The site on this bifunctional nuclease family protein from a Pseudomonadota bacterium poses a mixed chemical problem. A strand offers backbone hydrogen-bonding groups, the helix beside it presents greasy side chains interspersed with polar ones, and charges of both signs lie around the rim. A binder has to cover the nonpolar surface without stranding the polar groups. All structures and binding effects here are inferred by computation, not observed.

Target sequence: MNDYIEVKVLTLLFDNVNQTPVLLLKEKEGSRILPIWIGIFEAQSILMALKGIMLHRPLTHDLCLDIINSFGGKLINVNISKLDKGTFYAELILTHKRNKIVIDARPSDSIALALRYSVPIFVNSTVLDIASIPDDQHLDEKQWEDILKNIPDEAFGKYSM

Starting minibinder, 63 residues: QSEEELEEAKLMFMKFFALQNGLTLEEARSVAESVLAKLPDEKNMEVILDELEEEIEEVRRRR

Backbone model:
């Protein structure tokens, strides 16, 4: 029962209720959206990768990519692997000389790296079953805000940043 | 109250980004306040960032 579903970053919104960014991940071939609350600086890193913005000084995630590459590693994909006691867990799937390496990481860091590497992001179907919201009607920002304000903090990993 | 807290979060985001782009503190404040005035109810961070980049580029052109 460990089916992984590919998702993409839909957008990032300021959450009026929690005063923190919420990252929206949408199924590439479906209608479910997974909201993940993250820190403001992590949101900035993801936004910069989405927009292809390069600062004069590298961000931590750019440095991580350089270190991985310098040792001959390659990021293959990332997984949002479970939701446990309100915390989302993620993993980086790397290869080095044909060896598979799995590194535990925060969802925000995993996504920031996946975007920089242009590799797929997957979510365990069990996480989507528990924590996703349907987007059958292509909800706008105000509708998203209304939905998000009614979600209890414990249910959706508010501290997984 | 919550609108003021959201405004503070937006300003922090915009000022931090502007400072990382080499603007002075005064320039960062000015750009962030300009973007907030143009998009007072915007919550989409991509939209805010697009406008912020335009304002930063305008500052760079004046240097």
């Amino acid at each position: 029962m460990n089916d992984y579903i590919e998702v993409k970053v839909l957008t990032l919104l300021f959450d009026n209720v929690n005063q923190t960014p919420v990252l929206l991940l949408k199924e590439k071939e479906g209608s479910r959206i997974l909201p993940i609350w993250i820190g403001i600086f992590e949101a900035q890193s993801i936004l910069m990768a989405l927009k292809g913005i390069m600062l004069h000084r590298p961000l931590t995630h750019d440095l991580c990519l350089d270190i991985i590459n310098s040792f001959g590693g390659k990021l293959i994909n990332v997984n949002i692997s479970k939701l446990d006691k309100g915390t989302f867990y993620a993993e980086l799937i790397l290869t080095h000389k044909r060896n598979k390496i799995v590194i535990d990481a925060r969802p925000s860091d995993s996504i920031a790296l996946a975007l920089r590497y242009s590799v797929p992001i997957f979510v365990n179907s069990t996480v989507l079953d528990i924590a996703s919201i349907p987007d059958d009607q292509h909800l706008d920002e105000k509708q998203w805000e209304d939905i998000l304000k009614n979600i209890p903090d414990e249910a959706f990993g508010k501290y997984s940043m | 109250q919550s609108e003021e807290e959201l405004e503070e979060a937006k300003l922090m985001f915009m000022k931090f980004f502007a400072l990382q782009n080499g603007l002075t503190l005064e320039e960062a404040r000015s750009v962030a306040e300009s973007v907030l005035a143009k998009l007072p109810d915007e919550k989409n961070m991509e939209v805010i960032l697009d406008e912020l980049e335009e304002e930063i580029e305008e500052v760079r052109r004046r240097r």

The binder approaches with its first helix, its third helix and the loop leading into the third. Each step makes one or more swaps in the reference, meaning the best design so far. Target residues are labelled as such; all others belong to the binder.

## Step 1: E3D

The E3D complex is predicted to be about as tight as the reference. E3, in the N-terminal loop, has no steady contact, whereas the shorter aspartate hydrogen-bonds to target N16, and E5 gains a hydrogen bond to target Q19. Such peripheral bonds probably earn little in competition with water. The starting design remains the reference.

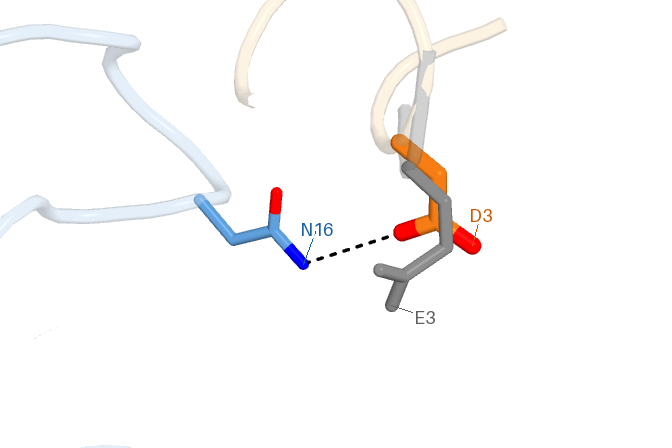
E3D beside target N16, with the old side chain gray, the new one orange and target residues blue. These views use one predicted model apiece and draw its polar contacts as dashes; the discussion ignores those that don't recur across predictions.

## Step 2: F13I/M45L

F13I/M45L may render the binder far less potent, and the pair is dropped. In the reference, F13 of the first helix lies against target F14, I40, Q44 and L47. M45, in the third helix, pairs its backbone with target L12 and nestles among target L12, L13, F14, P21, A43 and L47. Branched replacements may fit this nonpolar surface poorly, but the variant has no reliable pose, and the two swaps cannot be separated here.

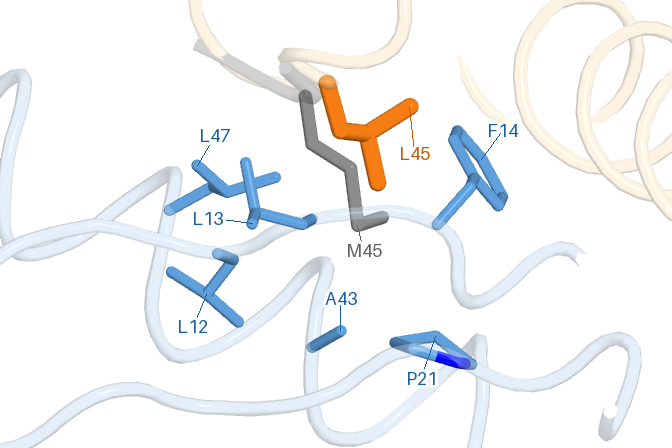
M45L overlaid on the reference pose, among target L12, L13, F14, P21, A43 and L47.

## Step 3: E46R

Think of E46R as a large predicted downgrade. E46, in the third helix, hydrogen-bonds to target T11 and touches target L47. With arginine, the model cannot place the binder with confidence. Reversing the charge near target K51 plausibly introduces repulsion, so the glutamate stays.

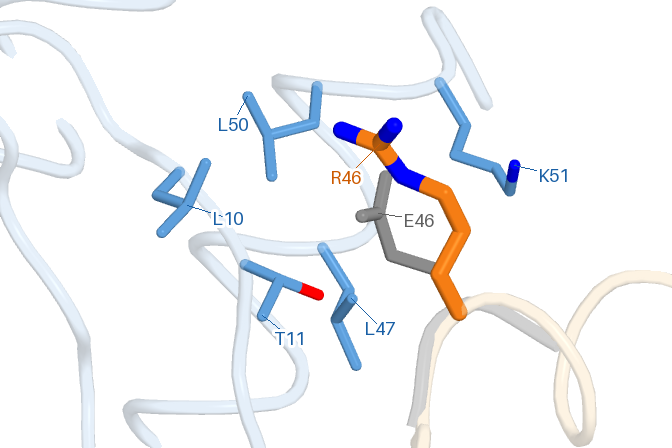
E46R overlaid on the reference pose, near target T11, L47 and K51.

## Step 4: E3F/N21D

E3F/N21D brings a steep loss in predicted affinity and is discarded. E3 has no stable partner, and N21, on the first helix, only grazes target L55. The variant has no dependable pose, and those sparse contacts do not explain why.

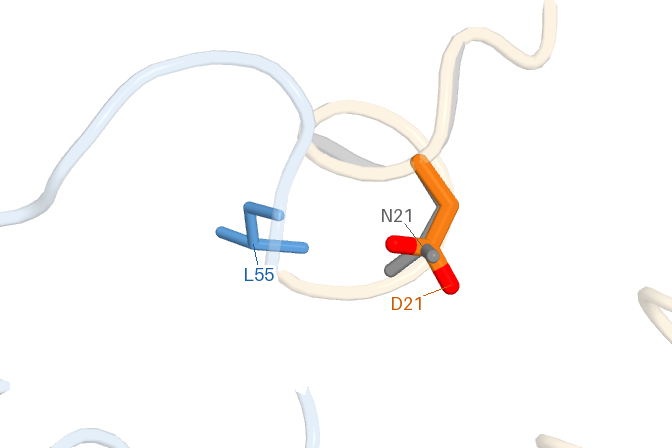
N21D overlaid on the reference pose, beside target L55.

## Step 5: N44R

The N44R mutant is expected to bind far less avidly than the reference. N44, in the loop before the third helix, hydrogen-bonds to target T11 and E141 and rests against target L13. Arginine might seem a natural partner for a glutamate, yet no convincing complex emerges. The compact amide probably suits a spacing that a long cation cannot match, and it is retained.

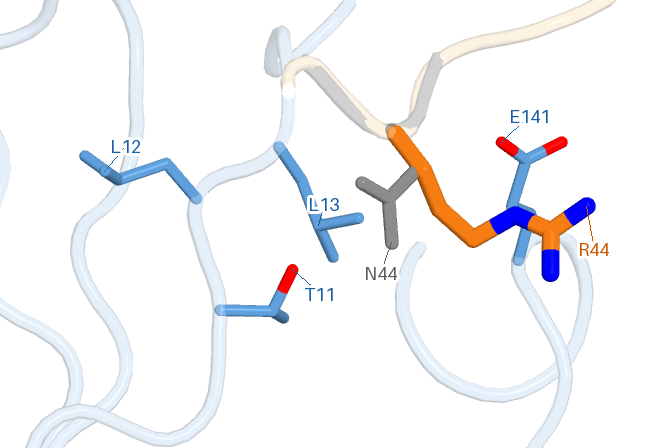
N44R with target T11, L12, L13 and E141.

## Step 6: F13W

In predicted binding, the F13W variant is improved. Tryptophan keeps the packing against target F14, I40 and L47 and adds a hydrogen bond to target Q44. An indole seems well suited here, offering both a broad nonpolar face and an NH donor. Nearby contacts shuffle: L49 reaches target L47, for example, while A9 leaves target F14. This variant becomes the reference.

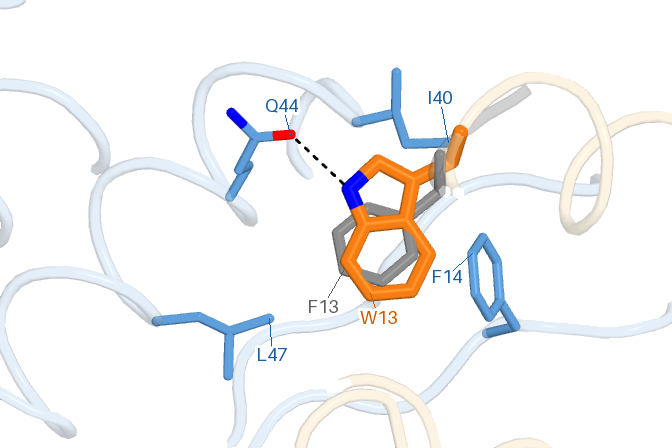
F13W with target F14, I40, Q44 and L47.

## Step 7: W13F/M45L

The W13F/M45L complex is predicted to be much looser than the reference, and is set aside. It gives up the indole's bond to target Q44, alters the side chain facing target L12 and P21, and yields no trustworthy pose. This sequence is simply the starting design plus M45L, so leucine appears poorly tolerated in that background.

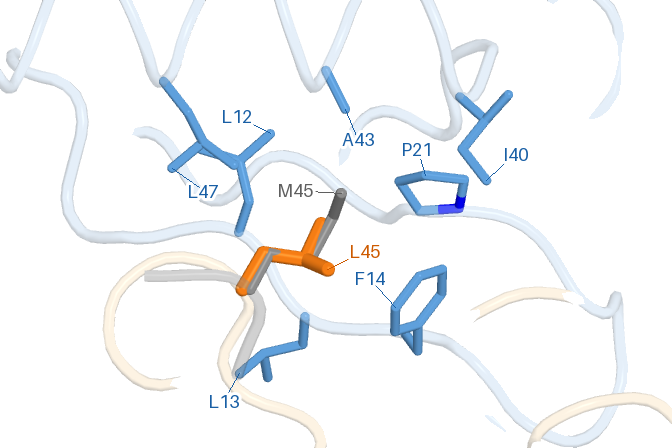
M45L among target L12, L13, F14, P21, I40, A43 and L47.

## Step 8: F17W

F17W may make the binder less potent than the reference. F17, on the first helix, packs against target Q44 and M48. Tryptophan keeps target Q44 but trades M48 for target L55 and R57, and the binder sits differently. The larger ring may not fit the original arrangement in this background, so it is not carried forward.

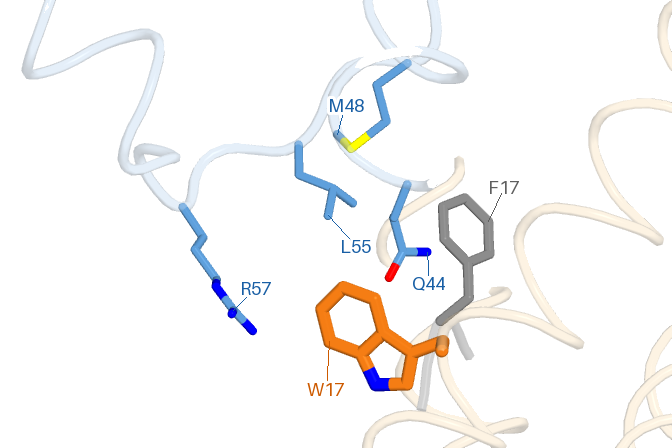
F17W with target Q44, M48, L55 and R57.

## Step 9: K10L

K10L amounts to a severe downgrade in predicted binding and is rejected. K10, on the first helix, leans against target F14. Leucine looks a reasonable neighbour for an aromatic ring, yet the binder's placement becomes uncertain. The old contact offers no explanation.

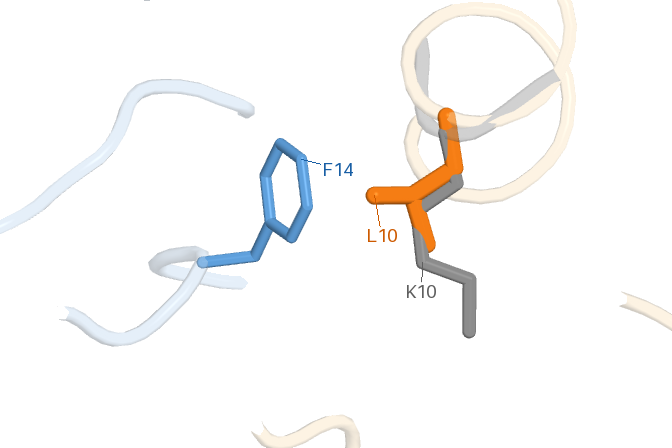
K10L overlaid on the reference pose, beside target F14.

## Step 10: A9P/K10L

A9P/K10L gives a gain in predicted affinity and becomes the reference. A9 only brushes target Q19 and I40, whereas proline packs against target Q19, and L10 takes over the contact with target F14. W13 shifts from target F14 toward target F41, M45 regains target L13, and K43 loses its salt bridge to target E145.

Proline is the only difference from the previous variant, so it makes the leucine acceptable, perhaps by fixing the backbone near the start of the helix. Whether it would help alone is untested.

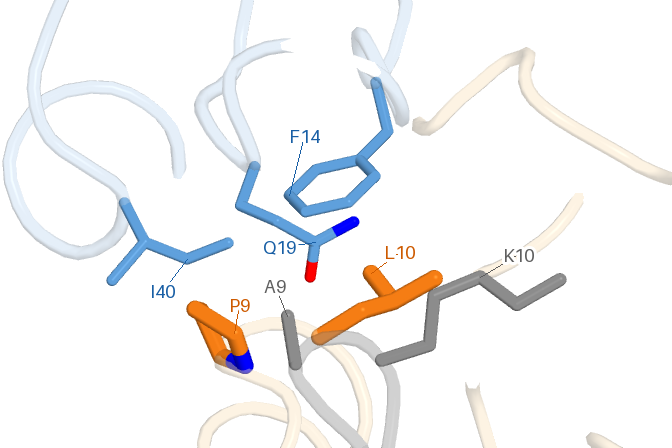
A9P/K10L with target F14, Q19 and I40.

## Step 11: K43N

The K43N mutant should, by prediction, bind more avidly, and it takes over as the reference. K43, in the loop before the third helix, pairs its backbone with target F14 and touches target N16 and E141. Asparagine keeps only the backbone bond. Contacts alone do not explain the gain, though asparagine may favor the loop's bound shape, and the lysine had already lost its salt bridge.

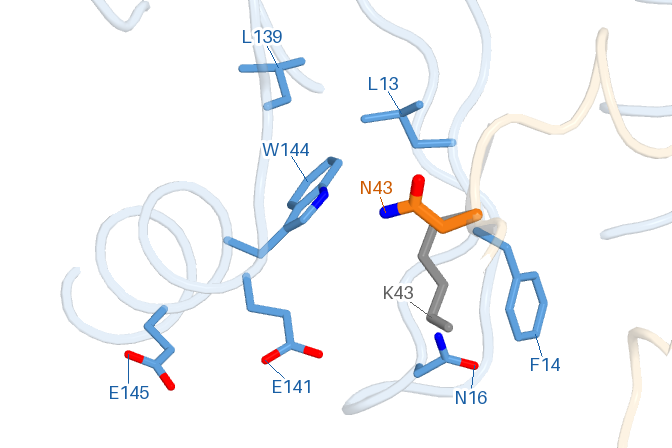
K43N with target F14, N16, E141 and E145.

## Step 12: E46R/L49M

Predicted binding is badly impaired in E46R/L49M, so neither swap is kept. R46 still touches target L47 but loses the hydrogen bond to target T11 and the contact with target K51. M49, further along the third helix, retains target L47 and K51 but lets go of target I53. A new salt bridge from E53 to target K51 does not compensate. Arginine is the likelier culprit given step 3, although methionine is not tested alone.

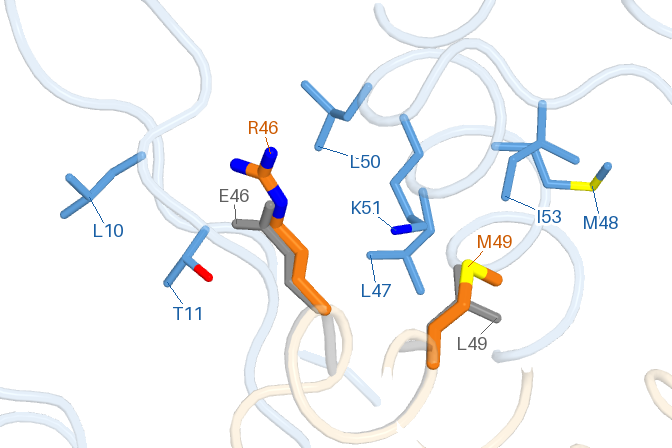
E46R/L49M with target T11, L47, K51 and I53.

## Step 13: W13F

The W13F complex is computed to be less tight than the reference. Phenylalanine still meets target I40, Q44 and L47, but loses the packing on target F41 and the hydrogen bond to target Q44. N43 picks up contacts with target E141, evidently not enough to make up the loss. This reversal supports the reading of step 6, and tryptophan stays.

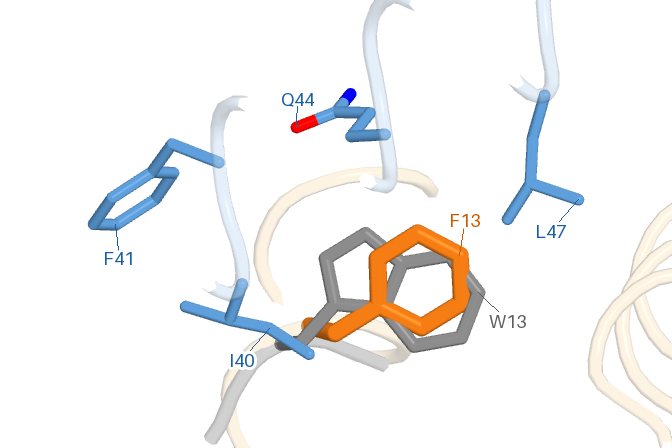
W13F with target I40, F41, Q44 and L47.

## Step 14: N21G

N21G is predicted to leave the binder about equally potent. Asparagine and glycine both merely skim target L55, suggesting that the amide contributes little. The reference is unchanged.

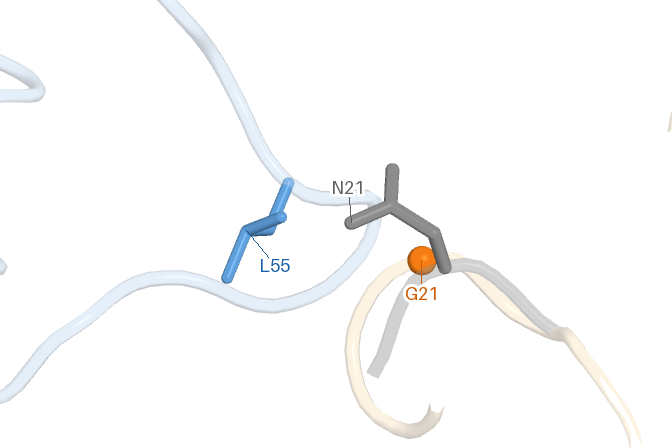
N21G beside target L55.

## Step 15: F17W/N21M

Think of F17W/N21M as a predicted upgrade, and the new reference. F17 by now packs only on target Q44, while W17 also covers target M48 and I53. M21 hardly reaches target L55, and peripheral contacts fall away, including Q20 with target L55 and E53 with target I53.

The wider nonpolar coverage is a plausible source of the gain. But F17W alone did worse in step 8, so the difference could come from M21 or from the swaps adopted since.

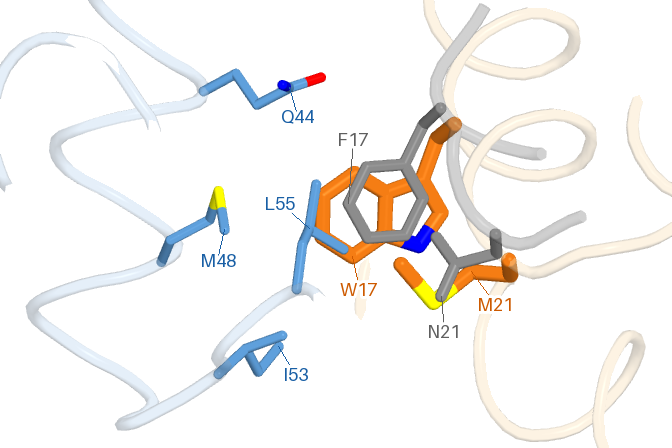
F17W/N21M with target Q44, M48, I53 and L55.

## Step 16: S2I/M45L

S2I/M45L comes out at parity in predicted affinity and is not adopted. Neither serine nor isoleucine at position 2 engages the target steadily. L45 preserves the backbone bond to target L12 and the packing of methionine, except against target A43. In contrast to steps 2 and 7, leucine is tolerated, perhaps because the rest of the interface now holds the pose more firmly.

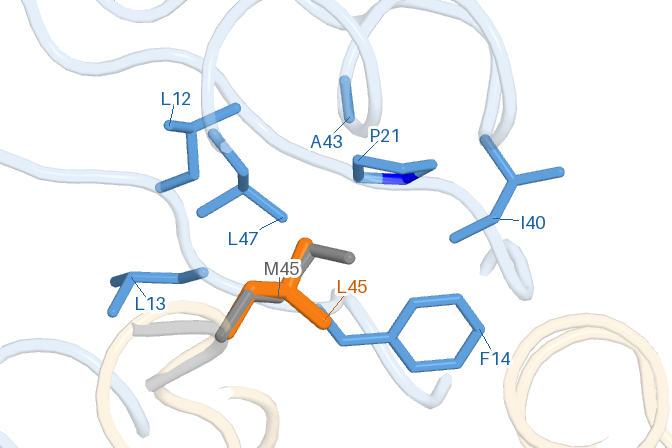
M45L among target L12, L13, F14, P21, I40, A43 and L47.

## Step 17: M45L/E46V

The M45L/E46V mutant is expected to bind much as the reference does, so the reference stands. L45 again misses only target A43. V46 gives up the glutamate's hydrogen bond to target T11 and its salt bridge to target K51, and makes only glancing contact. Those polar links therefore look dispensable here, which suggests that arginine's trouble is its charge or bulk more than the missing glutamate.

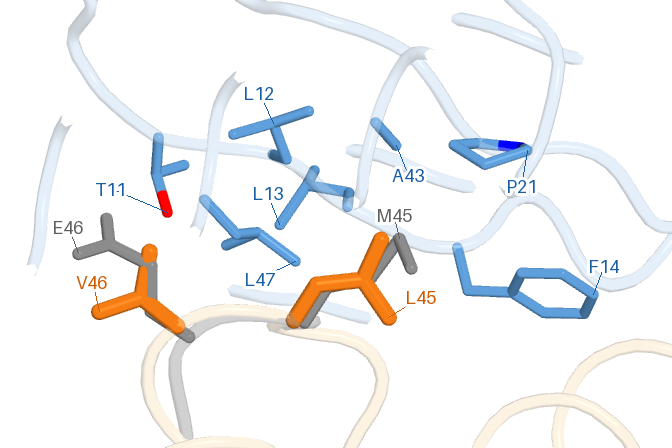
M45L/E46V with target T11, L12, L13, F14, P21, A43 and L47.

## The resulting design

The best design is that of step 15, carrying A9P/K10L/F13W/F17W/N21M/K43N relative to the start. It is predicted to bind far better than the starting design, with a confidently modelled interface.

Final sequence: QSEEELEEPLLMWMKFWALQMGLTLEEARSVAESVLAKLPDENNMEVILDELEEEIEEVRRRR

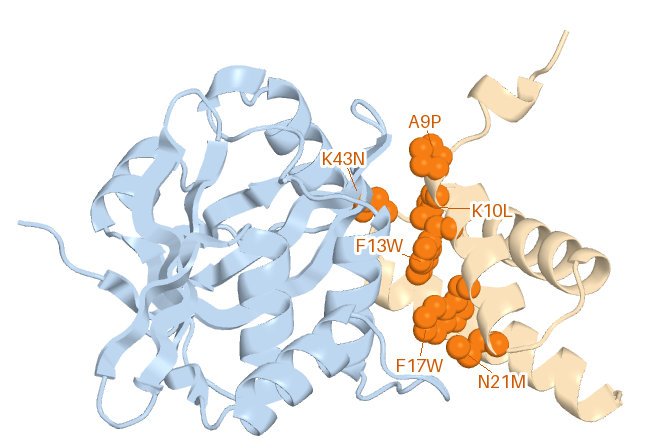
The whole final complex, with the target pale blue, the binder pale orange and side chains that differ from the start as orange spheres.

## What this target wants

The predictions favor large aromatics on the first helix. The clearest case is tryptophan at binder position 13, covering target I40 and L47 while hydrogen-bonding to target Q44. W17 extends the coverage to target M48 and I53, though it is favored only alongside M21 in the later background. Leucine at 10, against target F14, is favored together with proline at 9. F16 on target F41 and Q20 on target Q44 complete this face but were never varied.

Along the target strand, the models favor asparagines at binder positions 43 and 44, with the backbones of 43 and 45 bonded to target F14 and L12. Position 45 suits a nonpolar side chain: methionine is the safer choice, and leucine passes only in the improved interface. Target K51 is met by L49 and the acidic E46 and D50, although valine at 46 is tolerated.

The predictions argue against arginine at 44 or 46, a smaller side chain at 13, and the E3F/N21D pair. They also caution against carrying a swap between backgrounds untested, since K10L, F17W and M45L each fare differently depending on the rest of the binder.